Nanobody designs against the acetyltransferase YdaF

A tyrosine on a strand of the target stands out at this site, just ahead of a loop carrying a proline and acidic residues. The target is the putative ribosomal N-acetyltransferase YdaF from Actinomycetes, and the binder is a nanobody. All structures are computed, and every binding outcome is inferred from them rather than measured.

Target sequence: MDTLADGVVTLVRWRPDHRDVQVETVVGSLDHLAAWMPWAIDGYDQAKGDEFLARAAAQWESGEEYNYAIYSPDAELAGSCGLMRREDGWEIGYWLAKSQTGKGYVTRASALLVALAWRLGASQVLIKHDARNVRSGAVPERLGFARAGEEKAEGRLPSACSGVNVVWRLERAG

Starting nanobody: DVQLQESGGGLVQAGGSLRLSCAASGSIDRMAIMGWWRQAPGKEREFVARIDKVGSIYLADSVKGRFTISIDSAENTLALQMNRLKPEDTAVYYCFALRSIKYWGQGTQVTVSS

A model of the two together, with the target as the first chain:
């Protein structure tokens, strides 16, 4: 499961030697990402890239998170997605480089992660997004998730965010 | 480090066929994506075809129905079968592999005469 694919996107397990391309991708979209993502508010550099990749590797080994690089059809790094263990199942998180938005990549990546969650024996999957982030909210809607409530965001609040997260849930059929 | 070596390029008349091969120095099974890009004179390098580790295949619209990509794990090679070639297919063809960073071959010339 180091590689998942649907014929359009390819999800590749993050590795330490991704550092340069991962940092370049985040930095190239920093204004876009910092507006929505708490981890990007203070900028991004090689040290933060190394910390992410080291954490992703440790979380993979423990089974707490499975984080993937998203590759476009022409093998460009498009962003990141992950499957994060929760008490009652898994949560999906994602981000895309600004230039890679609007092409359906997160919807496709999330579908692959839902399938992975079912193979791991989960009964449900969650997606959360800030209420102002309507583009991110279209992803669970297209995938047939149901709205399951709202919750207050914790931590520092990115400039575009309202501080209210919409929670979406998909339950395993049968 | 992975080294990639293309072969099978040449001159062919329009409507003809060529088969490109790419030998890899490291195990092809460790690559997440392998594929072919091409570059015509005066143009940027463009995507042609790829195959990923799970066997999913993606082809550029301009070559769908004419080109086929495959992996021979026993020979540790990537192949591109090119049928019904057109003058527009004239380019240097590059083998490509990705694990986490990109590896490129040196390229092989394909020339399609009208």
């Amino acid at each position: 499961m180091d590689t998942l694919a649907d014929g359009v996107v390819t999800l590749v397990r993050w590795r330490p030697d991704h550092r340069d391309v991962q940092v370049e991708t985040v930095v190239g979209s920093l204004d876009h990402l910092a507006a929505w993502m708490p981890w990007a508010i203070d900028g991004y550099d090689q040290a933060k890239g190394d910390e992410f990749l080291a954490r992703a590797a440790a979380q993979w080994e423990s089974g707490e998170e499975y984080n993937y690089a998203i590759y476009s059809p022409d093998a460009e790094l498009a962003g990141s997605c992950g499957l994060m263990r929760r008490e009652d199942g898994w949560e999906i998180g994602y981000w895309l480089a600004k230039s890679q938005t609007g092409k359906g990549y997160v919807t496709r990546a999330s579908a692959l992660l839902v399938a992975l969650a079912w193979r791991l024996g989960a009964s449900q999957v969650l997606i959360k997004h800030d209420a102002r982030n309507v583009r991110s909210g279209a992803v669970p809607e297209r995938l047939g998730f149901a709205r399951a409530g709202e919750e207050k965001a914790e931590g520092r609040l990115p400039s575009a965010c309202s501080g209210v997260n919409v929670v979406w849930r998909l339950e395993r059929a049968g | 480090d992975v080294q990639l070596q293309e072969s099978g390029g040449g001159l062919v008349q329009a409507g003809g066929s060529l088969r490109l091969s790419c030998a890899a120095s490291g195990s092809i099974d460790r690559m997440a994506i392998m594929g072919w890009w091409r570059q015509a004179p005066g143009k940027e390098r463009e995507f042609v075809a790829r195959i990923d580790k799970v066997g999913s295949i993606y082809l550029a619209d301009s070559v769908k129905g004419r080109f086929t990509i495959s992996i021979d794990s026993a020979e540790n090679t990537l192949a591109l079968q090119m049928n019904r070639l057109k003058p527009e297919d004239t380019a240097v063809y590059y083998c490509f592999a990705l694990r986490s960073i990109k590896y490129w071959g040196q390229g092989t010339q394909v020339t399609v005469s009208s």

Numbering runs sequentially along each chain, not by an antibody scheme. Each design makes its changes to the current lead, which begins as the starting nanobody.

Changing arginine 50 to alanine and lysine 53 to glutamine yields a binder predicted to grip the target far less firmly than the current lead. Arg50, in CDR2, hydrogen bonds to target Thr10 and the backbone of Val8 and Pro73. Alanine reaches none of these, and a new hydrogen bond from Gln53 to target Thr3 apparently cannot compensate.

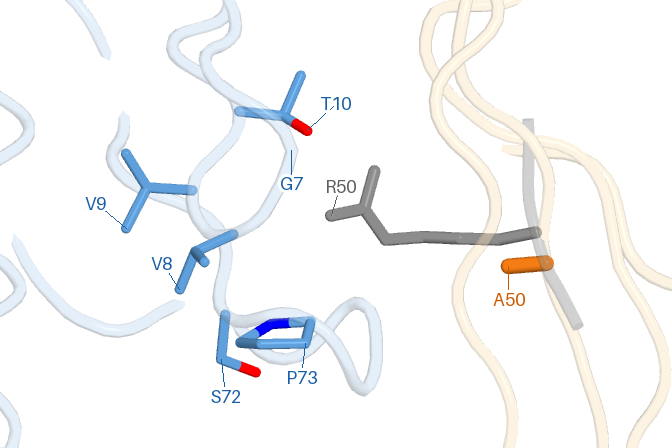
Arginine 50 to alanine near target Val8, Thr10 and Pro73, with the old side chain gray, the new one orange and target residues blue. These views use one predicted model apiece and draw its polar contacts as dashes; some don't hold up in repeat predictions, and the text doesn't count them.

Where aspartate 52 goes to isoleucine and leucine 98 to tyrosine, predicted affinity falls steeply. Asp52 only grazes target Ala5 and Thr10, while Leu98, in CDR3, rests against target Tyr71. The variant has no reliable pose, so crowding by the larger ring is only a guess.

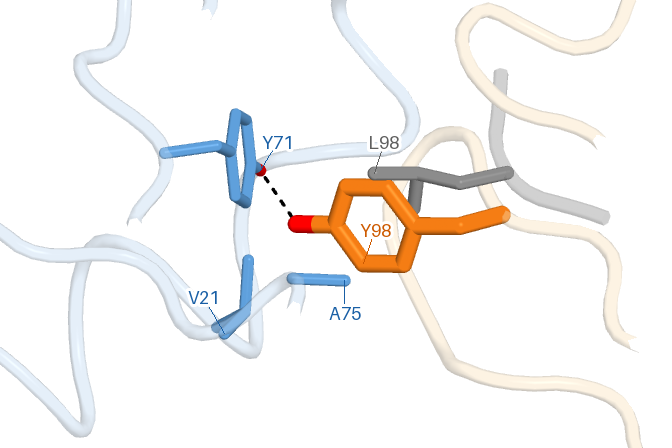
Leucine 98 to tyrosine near target Val21, Tyr71 and Ala75.

With arginine 50 to glycine and lysine 53 to glutamine, modelled binding is much weaker than the current lead's. Position 50 again loses hold of the target, although binder Tyr58 picks up a hydrogen bond to target Thr10. The missing arginine is the likely cause, but Gln53 is present both times.

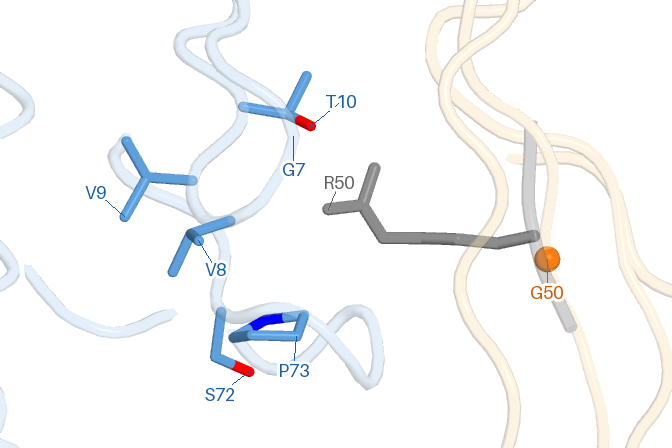
Arginine 50 to glycine near target Val8, Thr10 and Pro73.

Arginine 50 to methionine with leucine 98 to valine gives a far looser predicted grip. No dependable pose emerges. Methionine is long but lacks arginine's hydrogen bond donors, and valine has less reach toward target Tyr71, so either could be responsible.

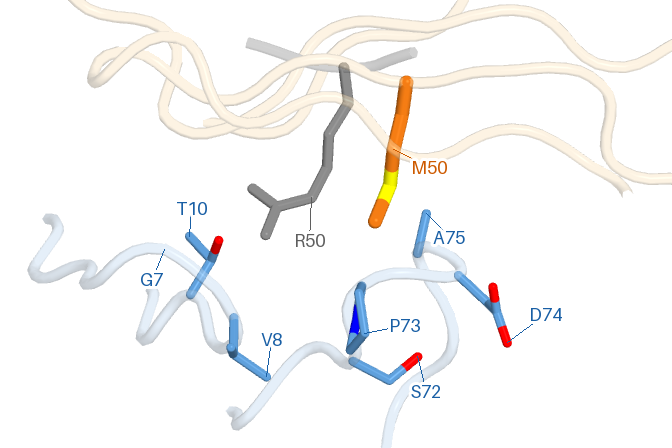
Arginine 50 to methionine near target Val8, Thr10 and Pro73.

When valine 54 becomes alanine and leucine 98 becomes phenylalanine, expected affinity drops sharply. The old side chains touch target Thr3 and Tyr71 respectively. The new ones cannot be placed with confidence, leaving the cause open.

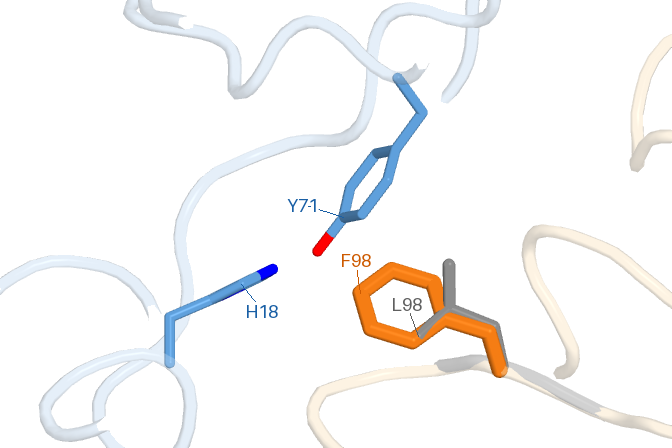
Leucine 98 to phenylalanine near target His18 and Tyr71, with the variant laid onto the earlier design's pose.

The design with methionine 31 to phenylalanine and serine 56 to asparagine is predicted to bind more strongly than the current lead. Neither residue at 31 steadily touches the target. Asn56 settles against target Gly7, which serine only brushed, and the backbone of binder Ser100 gains a hydrogen bond to target Tyr71. These gains may outweigh some packing lost elsewhere. Both changes carry forward.

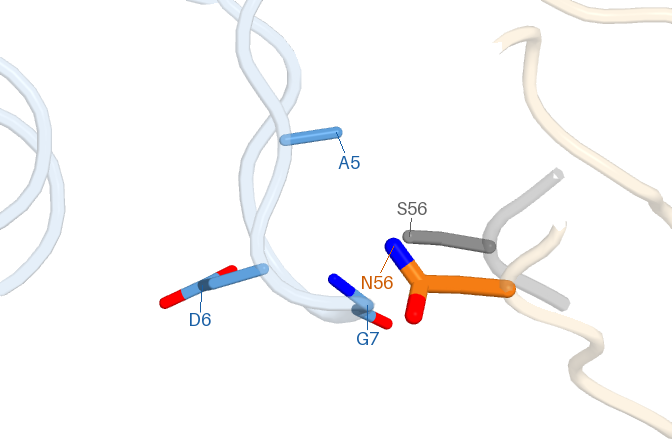
Serine 56 to asparagine near target Ala5, Asp6 and Gly7.

Aspartate 52 to asparagine with valine 54 to leucine yields a firmer computed grip. Asn52 hydrogen bonds to target Thr10, which aspartate scarcely met, and the longer Leu54 covers target Leu4 as well as Ala5. An uncharged amide and added nonpolar surface both plausibly suit these strands. This becomes the current lead.

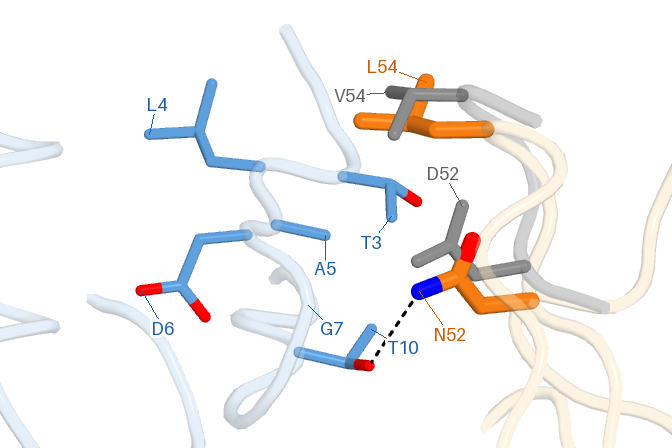
Valine 54 to leucine and aspartate 52 to asparagine near target Leu4, Ala5 and Thr10.

Where tyrosine 58 goes to arginine and tyrosine 103 to methionine, modelled affinity falls a long way. Arg58 keeps the contact with target Pro73 and adds a salt bridge to Asp74, while position 103 loses its faint touch on target Asp17. Packing on target Leu4, Val12 and Tyr71 is lost elsewhere, which may cost more than the charge pair returns.

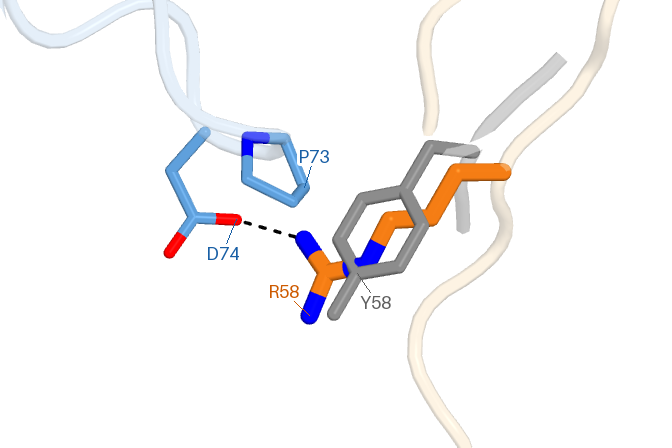
Tyrosine 58 to arginine near target Pro73 and Asp74.

With leucine 98 to phenylalanine and isoleucine 101 to valine, predicted binding is much weaker. No trustworthy pose is found. Ile101 hardly meets target Asp17, so suspicion falls on replacing the leucine that lies against target Tyr71.

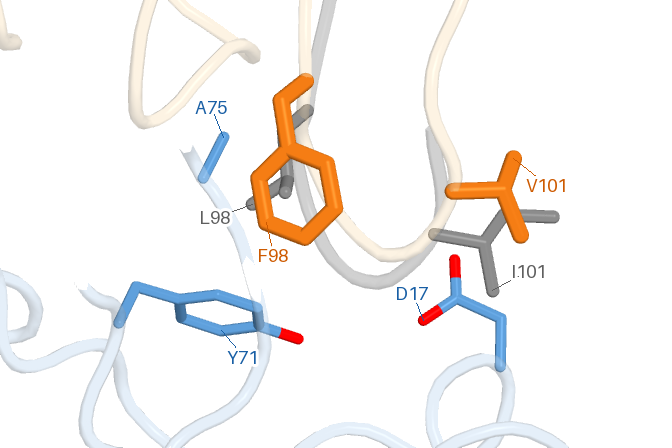
Leucine 98 to phenylalanine and isoleucine 101 to valine near target Asp17, Tyr71 and Ala75.

Tyrosine 58 to histidine with serine 100 to tyrosine gives a binder expected to hold about as firmly as the current lead. His58 still offers a ring to target Pro73. Tyr100 trades serine's hydrogen bond to target Asp17 for one to Asp2 and reaches Arg13, while some packing slips elsewhere. The exchanges seem to cancel, and neither change is kept.

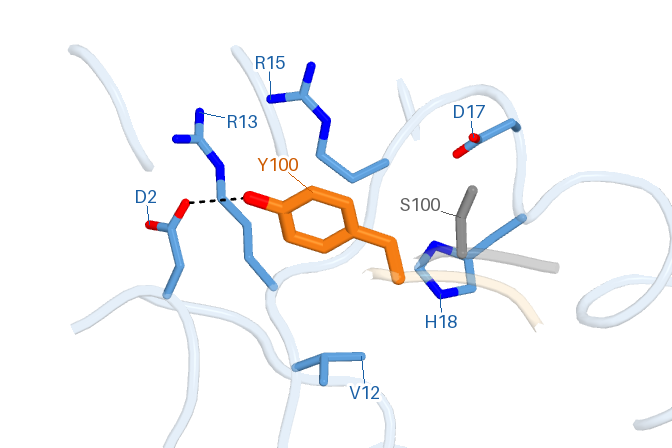
Serine 100 to tyrosine near target Asp2, Arg13, Arg15, Asp17 and His18.

When alanine 32 becomes isoleucine and leucine 98 becomes threonine, computed affinity declines steeply. Ile32, in CDR1, keeps target Val12 and adds Tyr71, which Thr98 also still touches. The contacts do not readily explain the loss, though a small polar threonine may cover the ring less well than leucine.

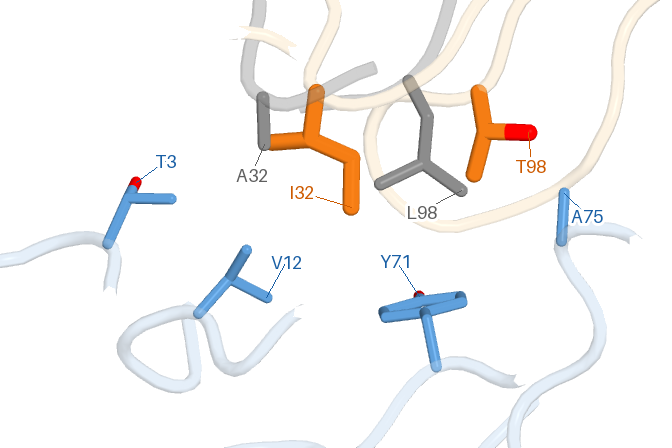
Alanine 32 to isoleucine and leucine 98 to threonine near target Val12 and Tyr71.

The variant with arginine 50 to phenylalanine and tyrosine 58 to phenylalanine is predicted to bind far more weakly. Both original residues lie against target Pro73, and the variant finds no convincing pose. Phenylalanine cannot supply arginine's hydrogen bonds to the target backbone, a deficit shared by every replacement tried at 50.

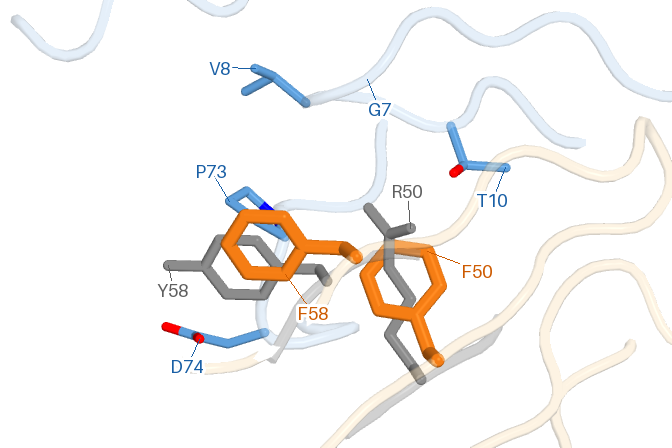
Arginine 50 to phenylalanine and tyrosine 58 to phenylalanine near target Val8, Pro73 and Asp74.

Asparagine 56 to leucine with tyrosine 58 to threonine yields a much looser modelled grip. Leu56 retains target Asp6 but not Gly7, and the short Thr58 no longer reaches target Pro73. Binder Ile33 and Phe47 also lose contacts, suggesting a broadly weakened hold around the proline's loop.

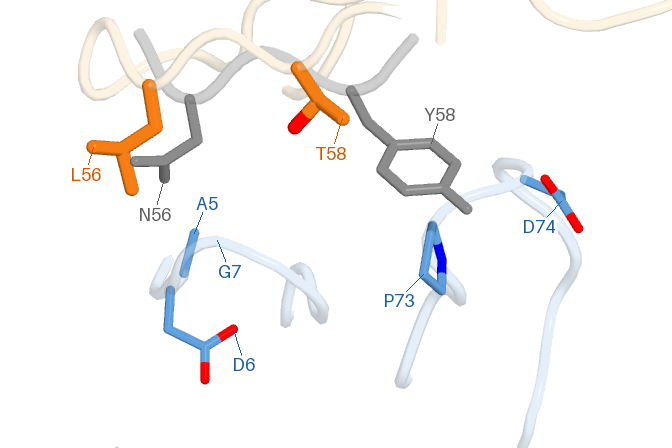
Asparagine 56 to leucine and tyrosine 58 to threonine near target Asp6, Gly7 and Pro73.

Where isoleucine 33 goes to leucine and serine 100 to arginine, predicted affinity drops heavily. Ile33 spans target Thr10, Tyr71 and Ala75, and Ser100 hydrogen bonds to target Asp17. The new pose is uncertain, but altered branching at 33 or another positive charge near target Arg15 could each hurt.

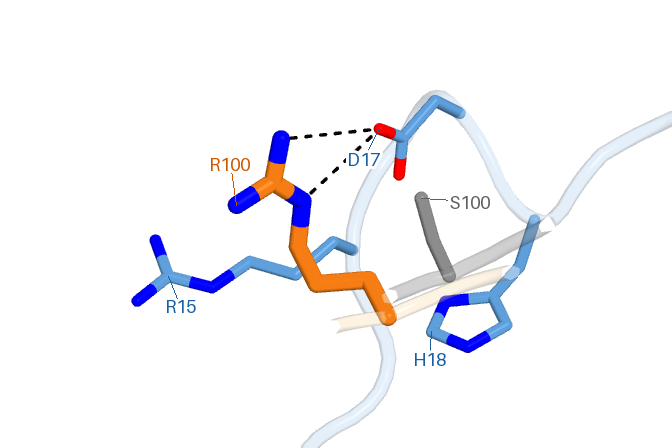
Serine 100 to arginine near target Arg15, Asp17 and His18.

With isoleucine 33 to leucine and leucine 98 to tryptophan, expected binding is far weaker than the current lead's. Both original side chains press on target Tyr71, and no reliable pose survives their replacement. This patch may demand a close match in shape.

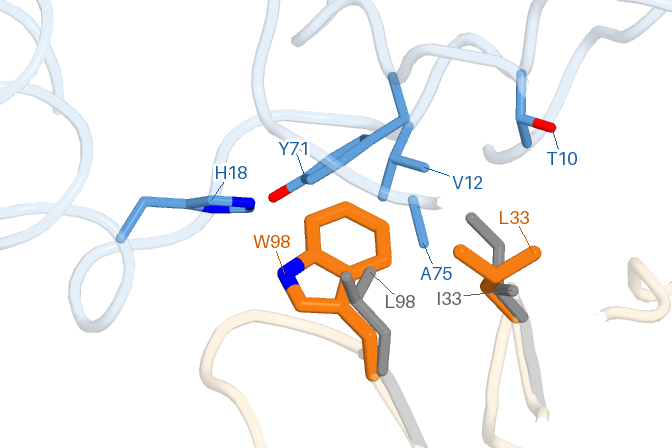
Isoleucine 33 to leucine and leucine 98 to tryptophan near target Thr10, Val12 and Tyr71, with the variant laid onto the earlier design's pose.

Arginine 30 to glutamate with isoleucine 101 to leucine gives a firmer predicted grip. Position 30 makes no steady target contact before or after, and 101 still just skims target Asp17. Framework Trp37 gains packing on target Asp74 and Ala75, while Ser100 loses its backbone hydrogen bonds, so the contacts offer no clear explanation. Both changes enter the current lead.

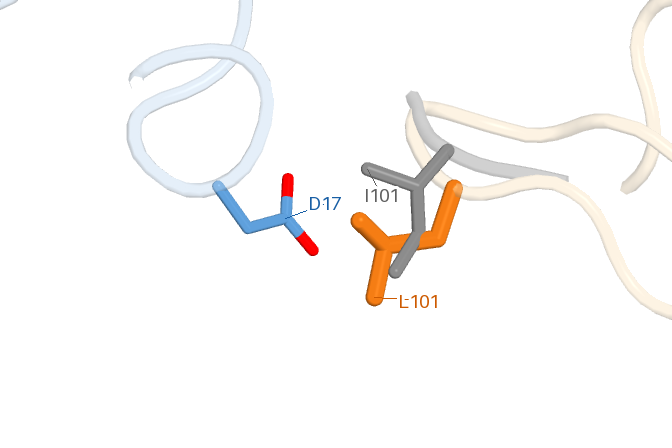
Isoleucine 101 to leucine near target Asp17.

When asparagine 52 becomes threonine and leucine 101 returns to isoleucine, modelled affinity is roughly preserved. Thr52 replaces the hydrogen bond to target Thr10 with packing on Ala5 and Thr10, apparently an even trade, and position 101 stays marginal. The current lead is unchanged.

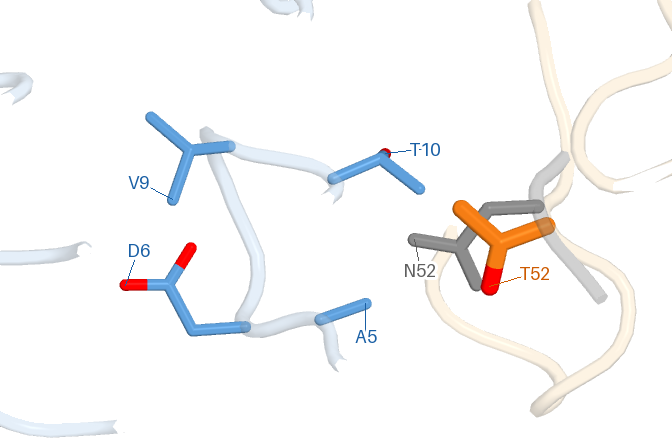
Asparagine 52 to threonine near target Ala5 and Thr10.

The best design overall carries Glu30, Phe31, Asn52, Leu54, Asn56 and Leu101. It has a confidently modelled interface and is predicted to bind far better than the start.

Final nanobody: DVQLQESGGGLVQAGGSLRLSCAASGSIDEFAIMGWWRQAPGKEREFVARINKLGNIYLADSVKGRFTISIDSAENTLALQMNRLKPEDTAVYYCFALRSLKYWGQGTQVTVSS

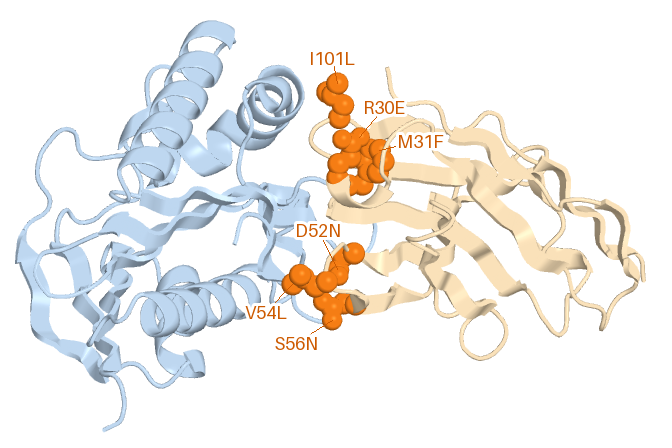
The whole final complex, with the target pale blue, the binder pale orange and side chains that differ from the start as orange spheres.

Because the changes come in pairs, what this target wants from any single position is an inference. The predictions favor a binder with arginine at 50, donating hydrogen bonds to the backbone of target Val8 and Pro73, and with Leu98 and Ile33 fitted against target Tyr71. They favor a ring at 58, tyrosine or perhaps histidine, against target Pro73. Along the target's first strands and the turn between them, they favor asparagine or threonine at 52, leucine at 54 and asparagine at 56.

Binder Trp37, Phe47 and Phe96 cover target Asp74 and Ala75, and Lys102 pairs with target Glu76, though none of these is varied. Position 100 accommodates serine or tyrosine beside the target's Arg15 and His18. The predictions argue against removing Arg50, making Leu98 smaller or aromatic, swapping Ile33 for leucine, or gaining a salt bridge at the expense of nonpolar packing.